Engineer: The target is a DUF1508 domain-containing protein from a Treponema species, possibly just one domain of it: MGKFVVSKAKTGVKFNLVAGNGEVVLTSQVYKTKATCKKGIASIQRIADSPVEDQTVAGYKAESKPKYELYLDKKKEYRFRLIARNGQIVGSGEGYKTRDACKNGIASIKKNADSQIVDETVEEKKAPAAKKVAKAPKAEKAAKPAKAAAPKAKACGRKCAKK

The starting design is a 79-residue minibinder: NEYLRRFFDRLYIDLQSDGMYESRRLAQGRIDALRAAQGKAERQRINDEYDALEDEVADYLHRLEDLHFEMRRLALAAA

Modelled complex:
């Protein structure tokens, strides 16, 4: 079971798509607002099944946006980036040692694109905004991440303890 | 004009990709470190460390985005 984990940095908000095995398969750019960050998640969910432009193949066929670009980085690792229709990168993954491993990483994104959103930037219990509530996070927040498959060594627990 | 715009767009994508690669590496590193951590104090120390590192990467990415926006404006103005 995968999840989109929203987190806050000092200068912005980003998300990571974490697969069921706890591996971060994709991370976003850093958005200035949570609203644009969530739009980025929605974009991933909408375009996850886009074609793959494998730029590592001589004479490769250019694909139209949105697309995944599969390329070799300067360290000779295979990497991908998901390009939205407007040309922006909505997500990027790790470096892989083989082309097939990189393609499997893209497949993992497609498999997990419909995953739930876990917003680690929100202290539950503010004004009764429904989304911070039952949509999965409701009351037993301290318990829910543990049920969300204890995939979270600490995120929910730490936030709950912070209180 | 069009060539210049494409050039800056491709350059931005390449540089942004490197920053996002580092951001992902840090995110995974935090997960791995917290999984091995014992106790509240160690988890806090790990989070403080990774927060600082991720702040540096976030600053890089924001500066890159601002620069790209400015370069695109200049390229469109030259059209």
């Amino acid at each position: 079971m995968g999840k989109f984990v929203v987190s806050k940095a000092k200068t912005g908000v980003k998300f990571n798509l974490v697969a069921g095995n706890g591996e971060v398969v994709l991370t976003s750019q850093v958005y200035k607002t949570k609203a644009t960050c969530k739009k980025g998640i929605a974009s991933i969910q909408r375009i996850a099944d886009s074609p793959v432009e494998d730029q590592t193949v001589a004479g490769y066929k250019a694909e139209s946006k949105p697309k995944y670009e599969l390329y070799l980085d300067k360290k000779k690792e295979y990497r991908f980036r998901l390009i939205a229709r407007n040309g922006q990168i909505v997500g990027s993954g790790e470096g892989y040692k083989t082309r097939d491993a990189c393609k499997n990483g893209i497949a993992s994104i497609k498999k997990n694109a419909d995953s739930q959103i876990v917003d680690e930037t929100v202290e539950e219990k503010k004004a009764p905004a429904a989304k911070k509530v039952a949509k999965a996070p409701k009351a037993e927040k301290a318990a829910k991440p543990a049920k969300a498959a204890a995939p979270k060594a600490k995120a929910c627990g730490r936030k709950c303890a912070k209180k | 004009n069009e060539y210049l715009r494409r050039f800056f767009d491709r350059l931005y994508i390449d540089l942004q990709s490197d920053g996002m690669y580092e951001s992902r590496r840090l995110a995974q590193g935090r997960i791995d470190a917290l999984r091995a951590a014992q106790g509240k104090a160690e988890r806090q120390r790990i989070n403080d460390e990774y927060d600082a590192l991720e702040d540096e990467v976030a600053d890089y990415l924001h500066r890159l985005e601002d620069l790209h926006f400015e370069m695109r404006r200049l390229a469109l103005a030259a059209a």

How does it sit?

Analyst: Two helices lie against the target's strands and loops. The first runs past the target's Arg81, Arg79, Ile89, Glu94 and Val24, while the second meets its Lys10, Thr11, Lys14 and Val30. These structures, and every shift in binding we discuss, come from computation and have not been checked by measurement.

Engineer: The first trial makes Ile13Phe, Ser17Ile, Met20Thr and Arg24Asn. What do the old residues touch?

Analyst: Ile13 rests on the target's Arg81 and Ile89, Ser17 hydrogen-bonds to its Arg79 backbone and Arg81, and Met20 lies between its Gln29 and Ile89. Arg24 pairs with target Glu94 and bonds to the Val24 backbone. Predicted affinity falls sharply, and no reliable binding position emerges. The changes cannot be judged separately.

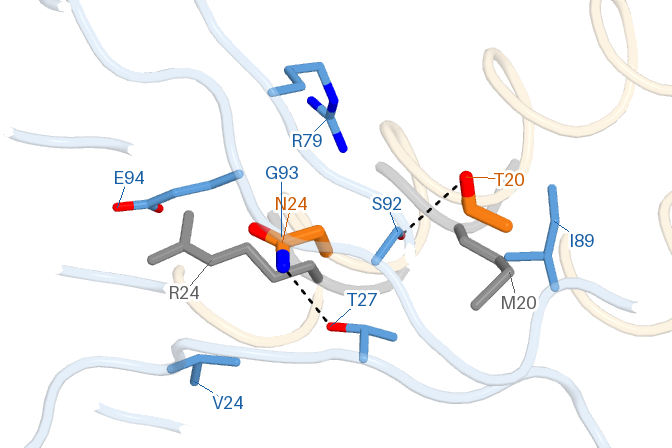
Arg24Asn and Met20Thr near target Val24, Ile89 and Glu94, with old side chains gray, new ones orange and the target blue. Dashes in these pictures mark polar contacts in a single prediction; the text counts only contacts that most of the models share.

Engineer: And Ile13Lys, Met20Glu, Arg24Tyr and Gln28Ser?

Analyst: Besides three of those positions, this alters Gln28, which also bonds to the target's Val24 backbone. The predicted effect is strongly negative, with no dependable placement. Putting charges beside the target's greasy Ile89 may contribute.

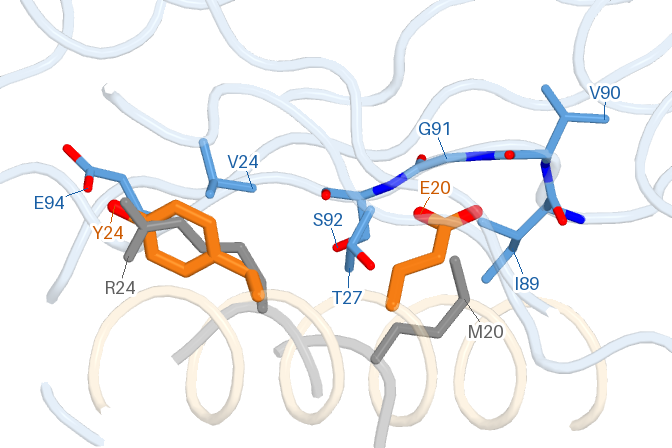
Met20Glu and Arg24Tyr overlaid near target Val24, Ile89 and Glu94.

Engineer: What about Asp18Gly, Arg24Thr, Ile31Leu and Asn47Glu?

Analyst: Asp18 and Arg24 form salt bridges with the target's Arg79 and Glu94. Ile31 grazes its Val24, and Asn47 has no lasting partner. Predicted affinity falls steeply, leaving the pose uncertain. Neither replacement can keep those bridges, and glycine tends to loosen helices.

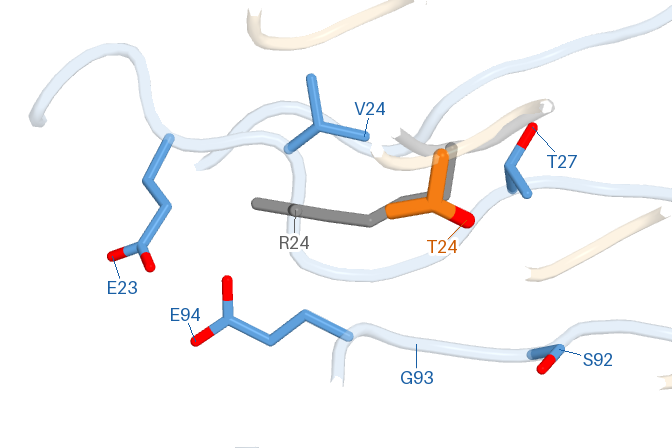
Arg24Thr overlaid near target Val24, Thr27 and Glu94.

Engineer: Next come Ser17Leu, Ser23Thr, Arg24Tyr and Arg35Gln.

Analyst: Ser17 and Arg24 make the polar links described, while Ser23 brushes the target's Lys14 and Thr27, and Arg35 its Gly22. The predicted effect is very negative, and the binder finds no clear seat. Leucine cannot copy serine's side-chain hydrogen bond, nor tyrosine arginine's charge.

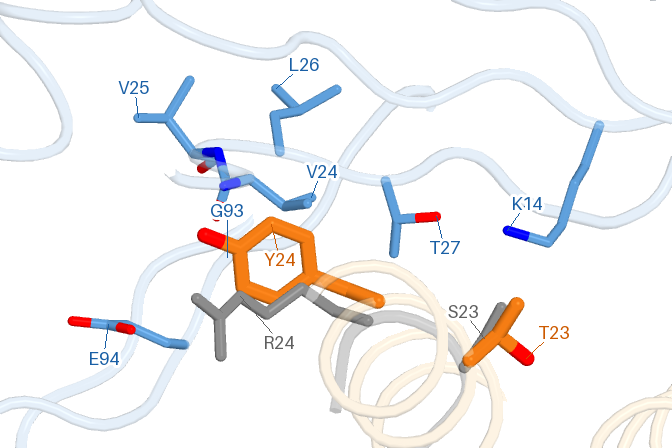
Arg24Tyr and Ser23Thr overlaid near target Lys14, Val24 and Glu94.

Engineer: How about Ser17Thr, Met20Ile, Glu22Ile and His62Leu?

Analyst: Ser17 and Met20 face the target's Arg81 and Ile89, Glu22 is free of the target, and His62 bonds to its Thr11 backbone and leans on its Val30. Predicted affinity falls a long way. In a shifted pose, Thr17 keeps the bond to target Arg81, Ile20 adds packing on target Thr27, and Leu62 trades the backbone bond for wider packing. The binder's Arg25 nears the target's Lys75, a possible repulsion, while Tyr21 loses its bond to target Glu77.

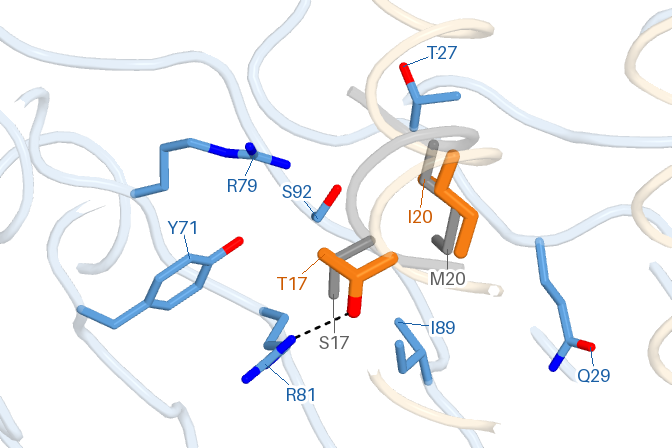
Met20Ile and Ser17Thr near target Thr27, Arg81 and Ile89.

Engineer: Then Arg24Val, Asp55Met, Ala58Val and Glu65Asp?

Analyst: Apart from Arg24, these sit on the second helix: Asp55 bonds to the target's Lys10 backbone, Ala58 touches its Val30, and Glu65 skims its Lys32. The predicted effect is heavily negative, without a trustworthy pose. Both helices give up polar links, a plausible cause.

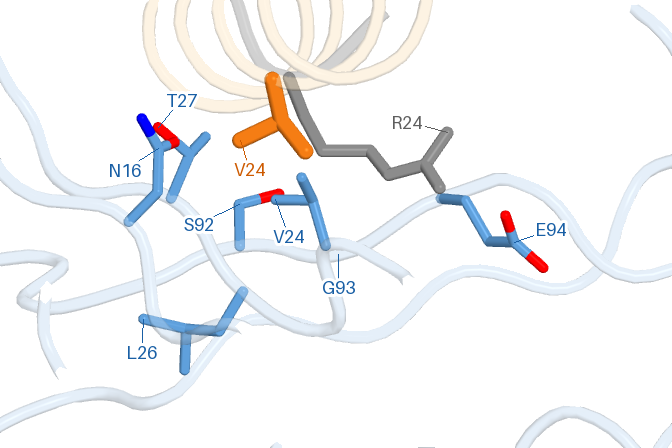
Arg24Val overlaid near target Val24, Thr27 and Glu94.

Engineer: What happens with Ser17Glu, Leu34Asn, Asp55Tyr and Asp66Phe?

Analyst: Only Ser17 and Asp55 hold the target, around its Arg81 and Lys10. Predicted affinity falls markedly, and the placement is unresolved. An acid near target arginines sounds attractive, but glutamate may be too long here, or the other changes may be responsible.

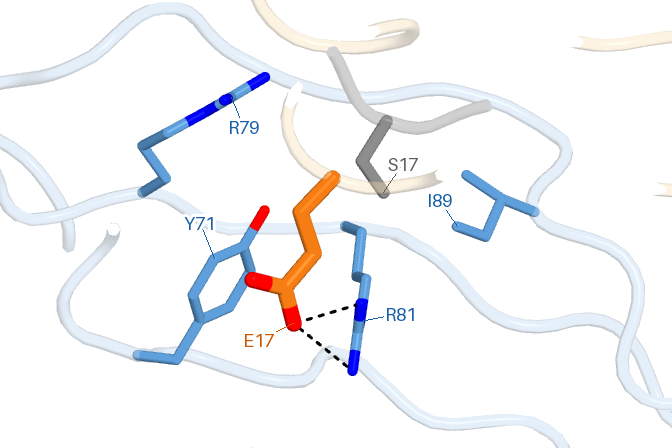
Ser17Glu near target Tyr71, Arg79 and Arg81.

Engineer: And Gln16Met, Ser17Phe, Met20His and Tyr21Trp?

Analyst: Gln16 and Met20 lie on the target's Ile89, Ser17 bonds to its Arg81, and Tyr21 rests on its Arg79 and Glu94. The predicted effect is strongly negative, with no credible docking. Bulky rings may crowd this closely fitted stretch.

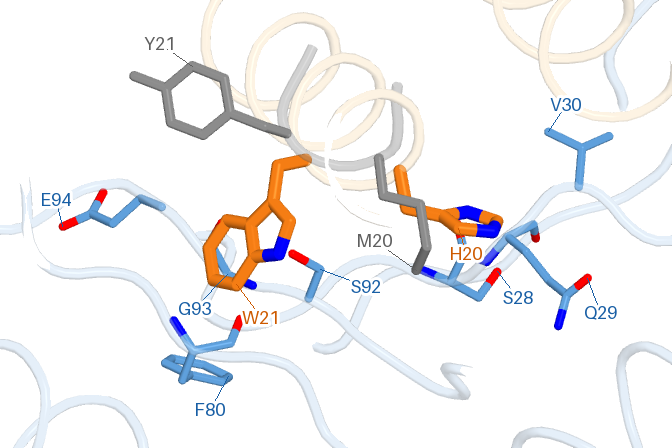
Met20His and Tyr21Trp overlaid near target Gln29, Ser92 and Glu94.

Engineer: What of Ser17Thr, Met20Ile, His62Leu and Glu65Gln?

Analyst: The incumbent is still the start, where these face the target's Arg81, Ile89, Thr11 and Lys32, respectively. Predicted affinity rises, and all four changes carry forward. As the pose shifts, Thr17 both bonds to and packs on target Arg81, Ile20 covers target Thr27 through Gln29 and Ile89, and Leu61 joins Leu62 on target Val30. Gln65 hydrogen-bonds to the target's Gln29 and Val30 backbone.

The earlier trial sharing three of these changes had Glu22Ile instead of Glu65Gln. The contrast suggests that Gln65's bonds help, that Glu22 is worth keeping, or both.

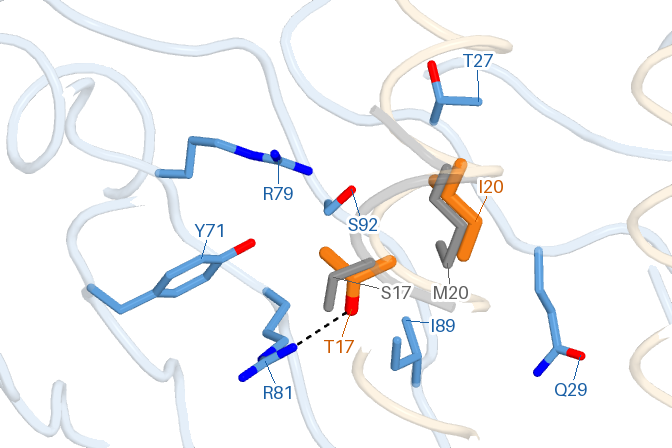
Met20Ile and Ser17Thr beside target Gln29, Arg81 and Ile89.

Engineer: On that incumbent, what do Asn1Ser, Tyr12Leu, Ser23Met and Gln38Thr do?

Analyst: Tyr12 grazes the target's Gln88, and Ser23 its Lys14 and Thr27; the others have no steady partner. The predicted effect is negative. Met23 packs on target Lys14 and new hydrogen bonds appear elsewhere, but the binder shifts. Tyr21 slips off target Glu94, and Arg24 off target Thr27 and Gly93, which may outweigh the gains.

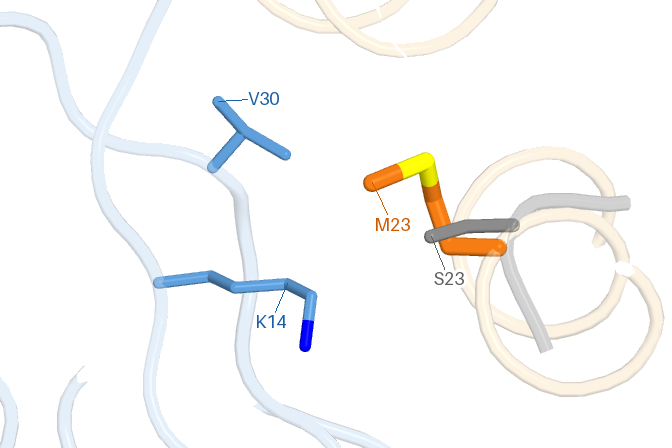
Ser23Met near target Lys14 and Val30.

Engineer: How do Arg24Leu, Asp51Glu, Glu54Ser and Leu61Arg fare?

Analyst: Arg24 and Glu54 pair with the target's Glu94 and Lys14, Leu61 covers its Val30, and Asp51 is unengaged. Predicted affinity falls sharply, with no settled pose. Removing salt bridges while setting a charge against a nonpolar spot probably costs too much.

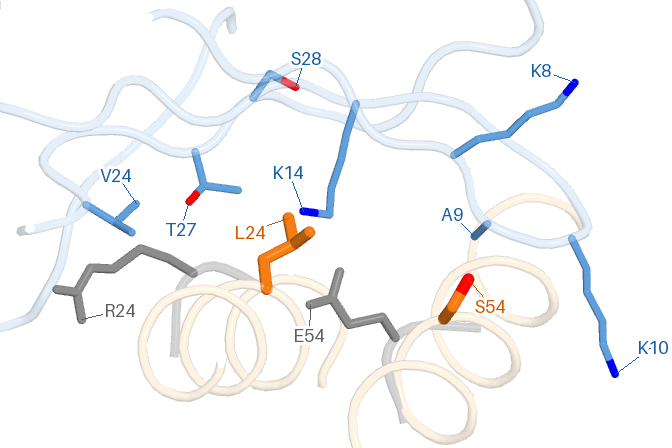
Arg24Leu and Glu54Ser overlaid near target Lys14, Val24 and Thr27.

Engineer: And Asp18Glu, Ser23Ala, Arg24Glu and Gln28Ser?

Analyst: Asp18 pairs with the target's Arg79, Ser23 is marginal, and Arg24 and Gln28 hold its Val24 backbone. The predicted effect is very negative. The binder moves: Glu18 pairs with target Lys74, Glu24 with target Arg79, and Ser28 lets go. Asp14 loses target Arg81, and Ile20 loses some packing. New salt bridges apparently cannot replace the original fit.

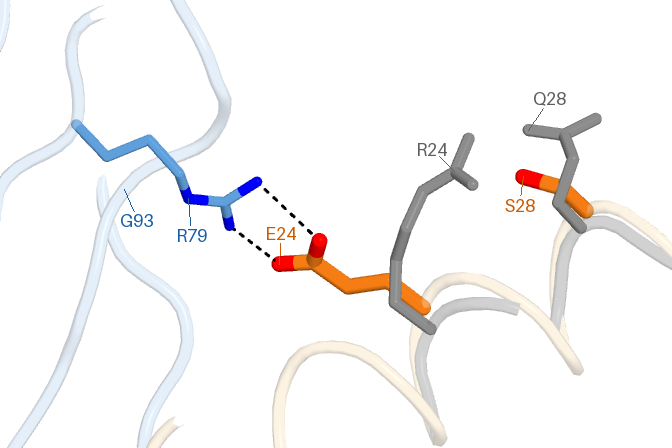
Arg24Glu and Gln28Ser near target Arg79 and Gly93.

Engineer: What about Arg24Tyr, Gln28Phe, Asp55Ile and Leu62Tyr?

Analyst: The first three bond to the target's backbone at Val24 or Lys10, and Leu62 lies on its Thr11, Val30 and Lys32. Predicted affinity falls steeply, and no convincing complex forms. Phenylalanine and isoleucine side chains cannot make such bonds, which may be part of the reason.

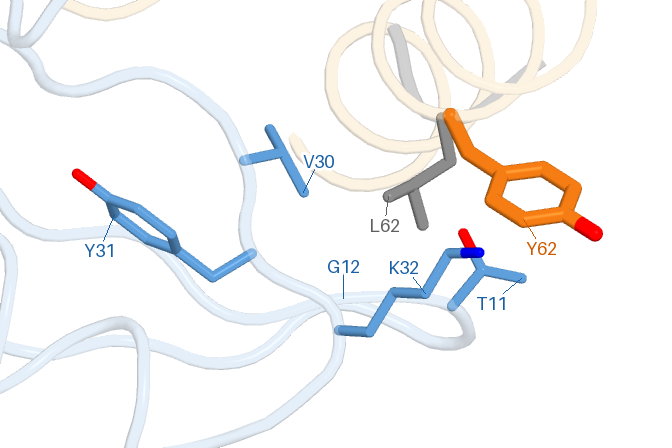
Leu62Tyr overlaid near target Thr11, Val30 and Lys32.

Engineer: Then Asn1Ser, Phe8Ile, Glu49Tyr and Ala75Val?

Analyst: None of these positions steadily touches the target. The predicted effect is positive, and all four join the incumbent. The new residues also stay clear, though Gln28 gains a bond to the target's Gly22 backbone. An indirect effect on the helices is possible, but the contacts do not show which change helps or how.

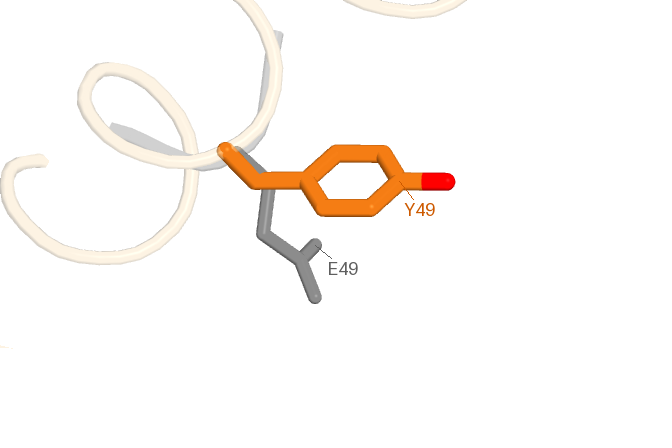
Glu49Tyr, with no target residue close enough to draw.

Engineer: What follows from Ile13Gln, Ile20Val, Tyr21Glu and Asp55Met?

Analyst: Ile13 and Ile20 flank the target's Ile89, Tyr21 lies on its Arg79 and Glu94, and Asp55 holds its Lys10 backbone. Predicted affinity falls far below the incumbent's, with the pose in doubt. Nonpolar coverage probably shrinks, and Glu21 could repel target Glu94.

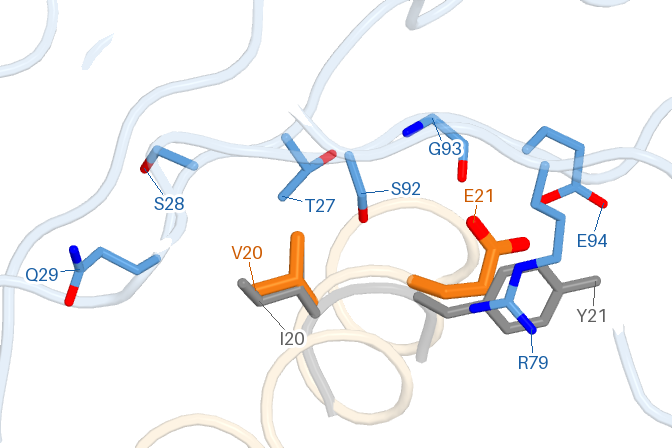
Ile20Val and Tyr21Glu overlaid near target Thr27, Arg79 and Glu94.

Engineer: And Arg10Glu, Asp14Arg, Ala27Leu and Asp59Asn?

Analyst: Arg10 pairs with the target's Glu69, though close to its Arg81, which Asp14 bridges. Ala27 skims its Lys14, Asn16 and Val24, and Asp59 its Thr11. The predicted effect is heavily negative, with no reliable arrangement. Each reversed charge would face a like-charged former partner, and leucine may not fit.

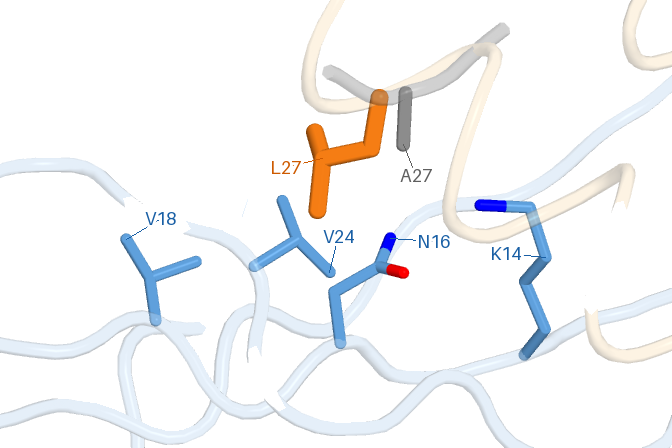
Ala27Leu overlaid near target Lys14, Asn16, Val18 and Val24.

Engineer: How about Thr17Asp, Ile20Met, Tyr21Arg and Ala58Asp?

Analyst: The old residues rest on the target's Arg81, Ile89, Arg79 and Val30, respectively. Predicted affinity falls greatly. In a displaced pose, Asp17 bonds to target Tyr71 instead, and Met20 misses target Ile89. Asp58 pairs with target Lys14, and Arg21 with target Asp73, but Arg21 also approaches the target's positive Lys75 and Arg79. Arg10 and Ile13 lose contacts too, so the first helix's grip seems to loosen.

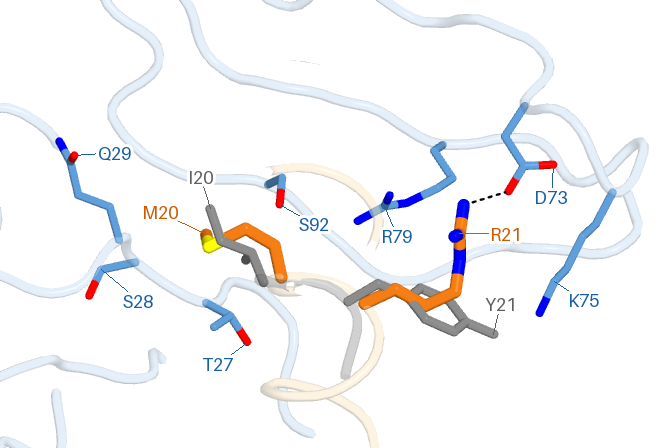
Tyr21Arg and Ile20Met near target Thr27, Asp73, Lys75 and Arg79.

Engineer: Which design comes out best?

Analyst: The one carrying Ser17Thr, Met20Ile, His62Leu and Glu65Gln, plus Asn1Ser, Phe8Ile, Glu49Tyr and Ala75Val. Its predicted affinity is far above the start's, and its interface is modelled with confidence: SEYLRRFIDRLYIDLQTDGIYESRRLAQGRIDALRAAQGKAERQRINDYYDALEDEVADYLLRLQDLHFEMRRLVLAAA

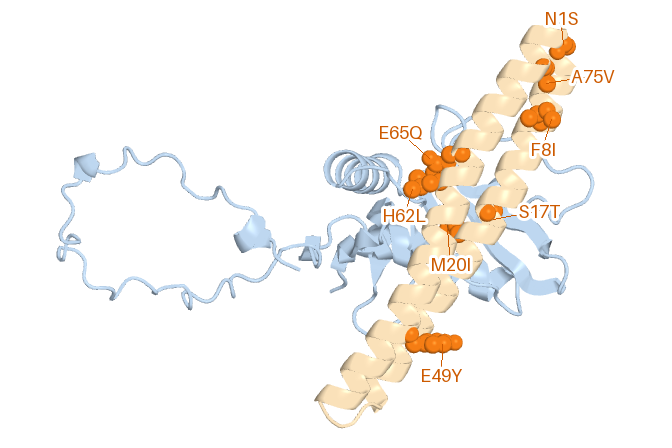
The final complex, with the target pale blue, the binder pale orange and side chains that differ from the start as orange spheres.

Engineer: So what does this target want?

Analyst: Changes always come in groups, so each preference is an inference. On the first helix, the predictions favor Arg10, Asp14 and Asp18 opposite the target's Glu69, Arg81 and Arg79. They favor a small hydroxyl-bearing residue at 17, nonpolar Ile13 and Ile20 around target Ile89, and Tyr21's ring over target Arg79 and Glu94. Arg24 and Gln28 offer long polar side chains to the target's Val24 backbone, with Arg24 also bridging its Glu94; every trial replacing that arginine fares far worse.

On the second helix, they favor Glu54 against target Lys14, Asp55 at the target's Lys10 backbone, and nonpolar Ala58, Leu61 and Leu62 around target Val30, with Gln65 hydrogen-bonding alongside. They disfavor reversing paired charges, putting charge on the nonpolar patches, adding bulk at 17, and gaining new contacts at the cost of the first helix's fit.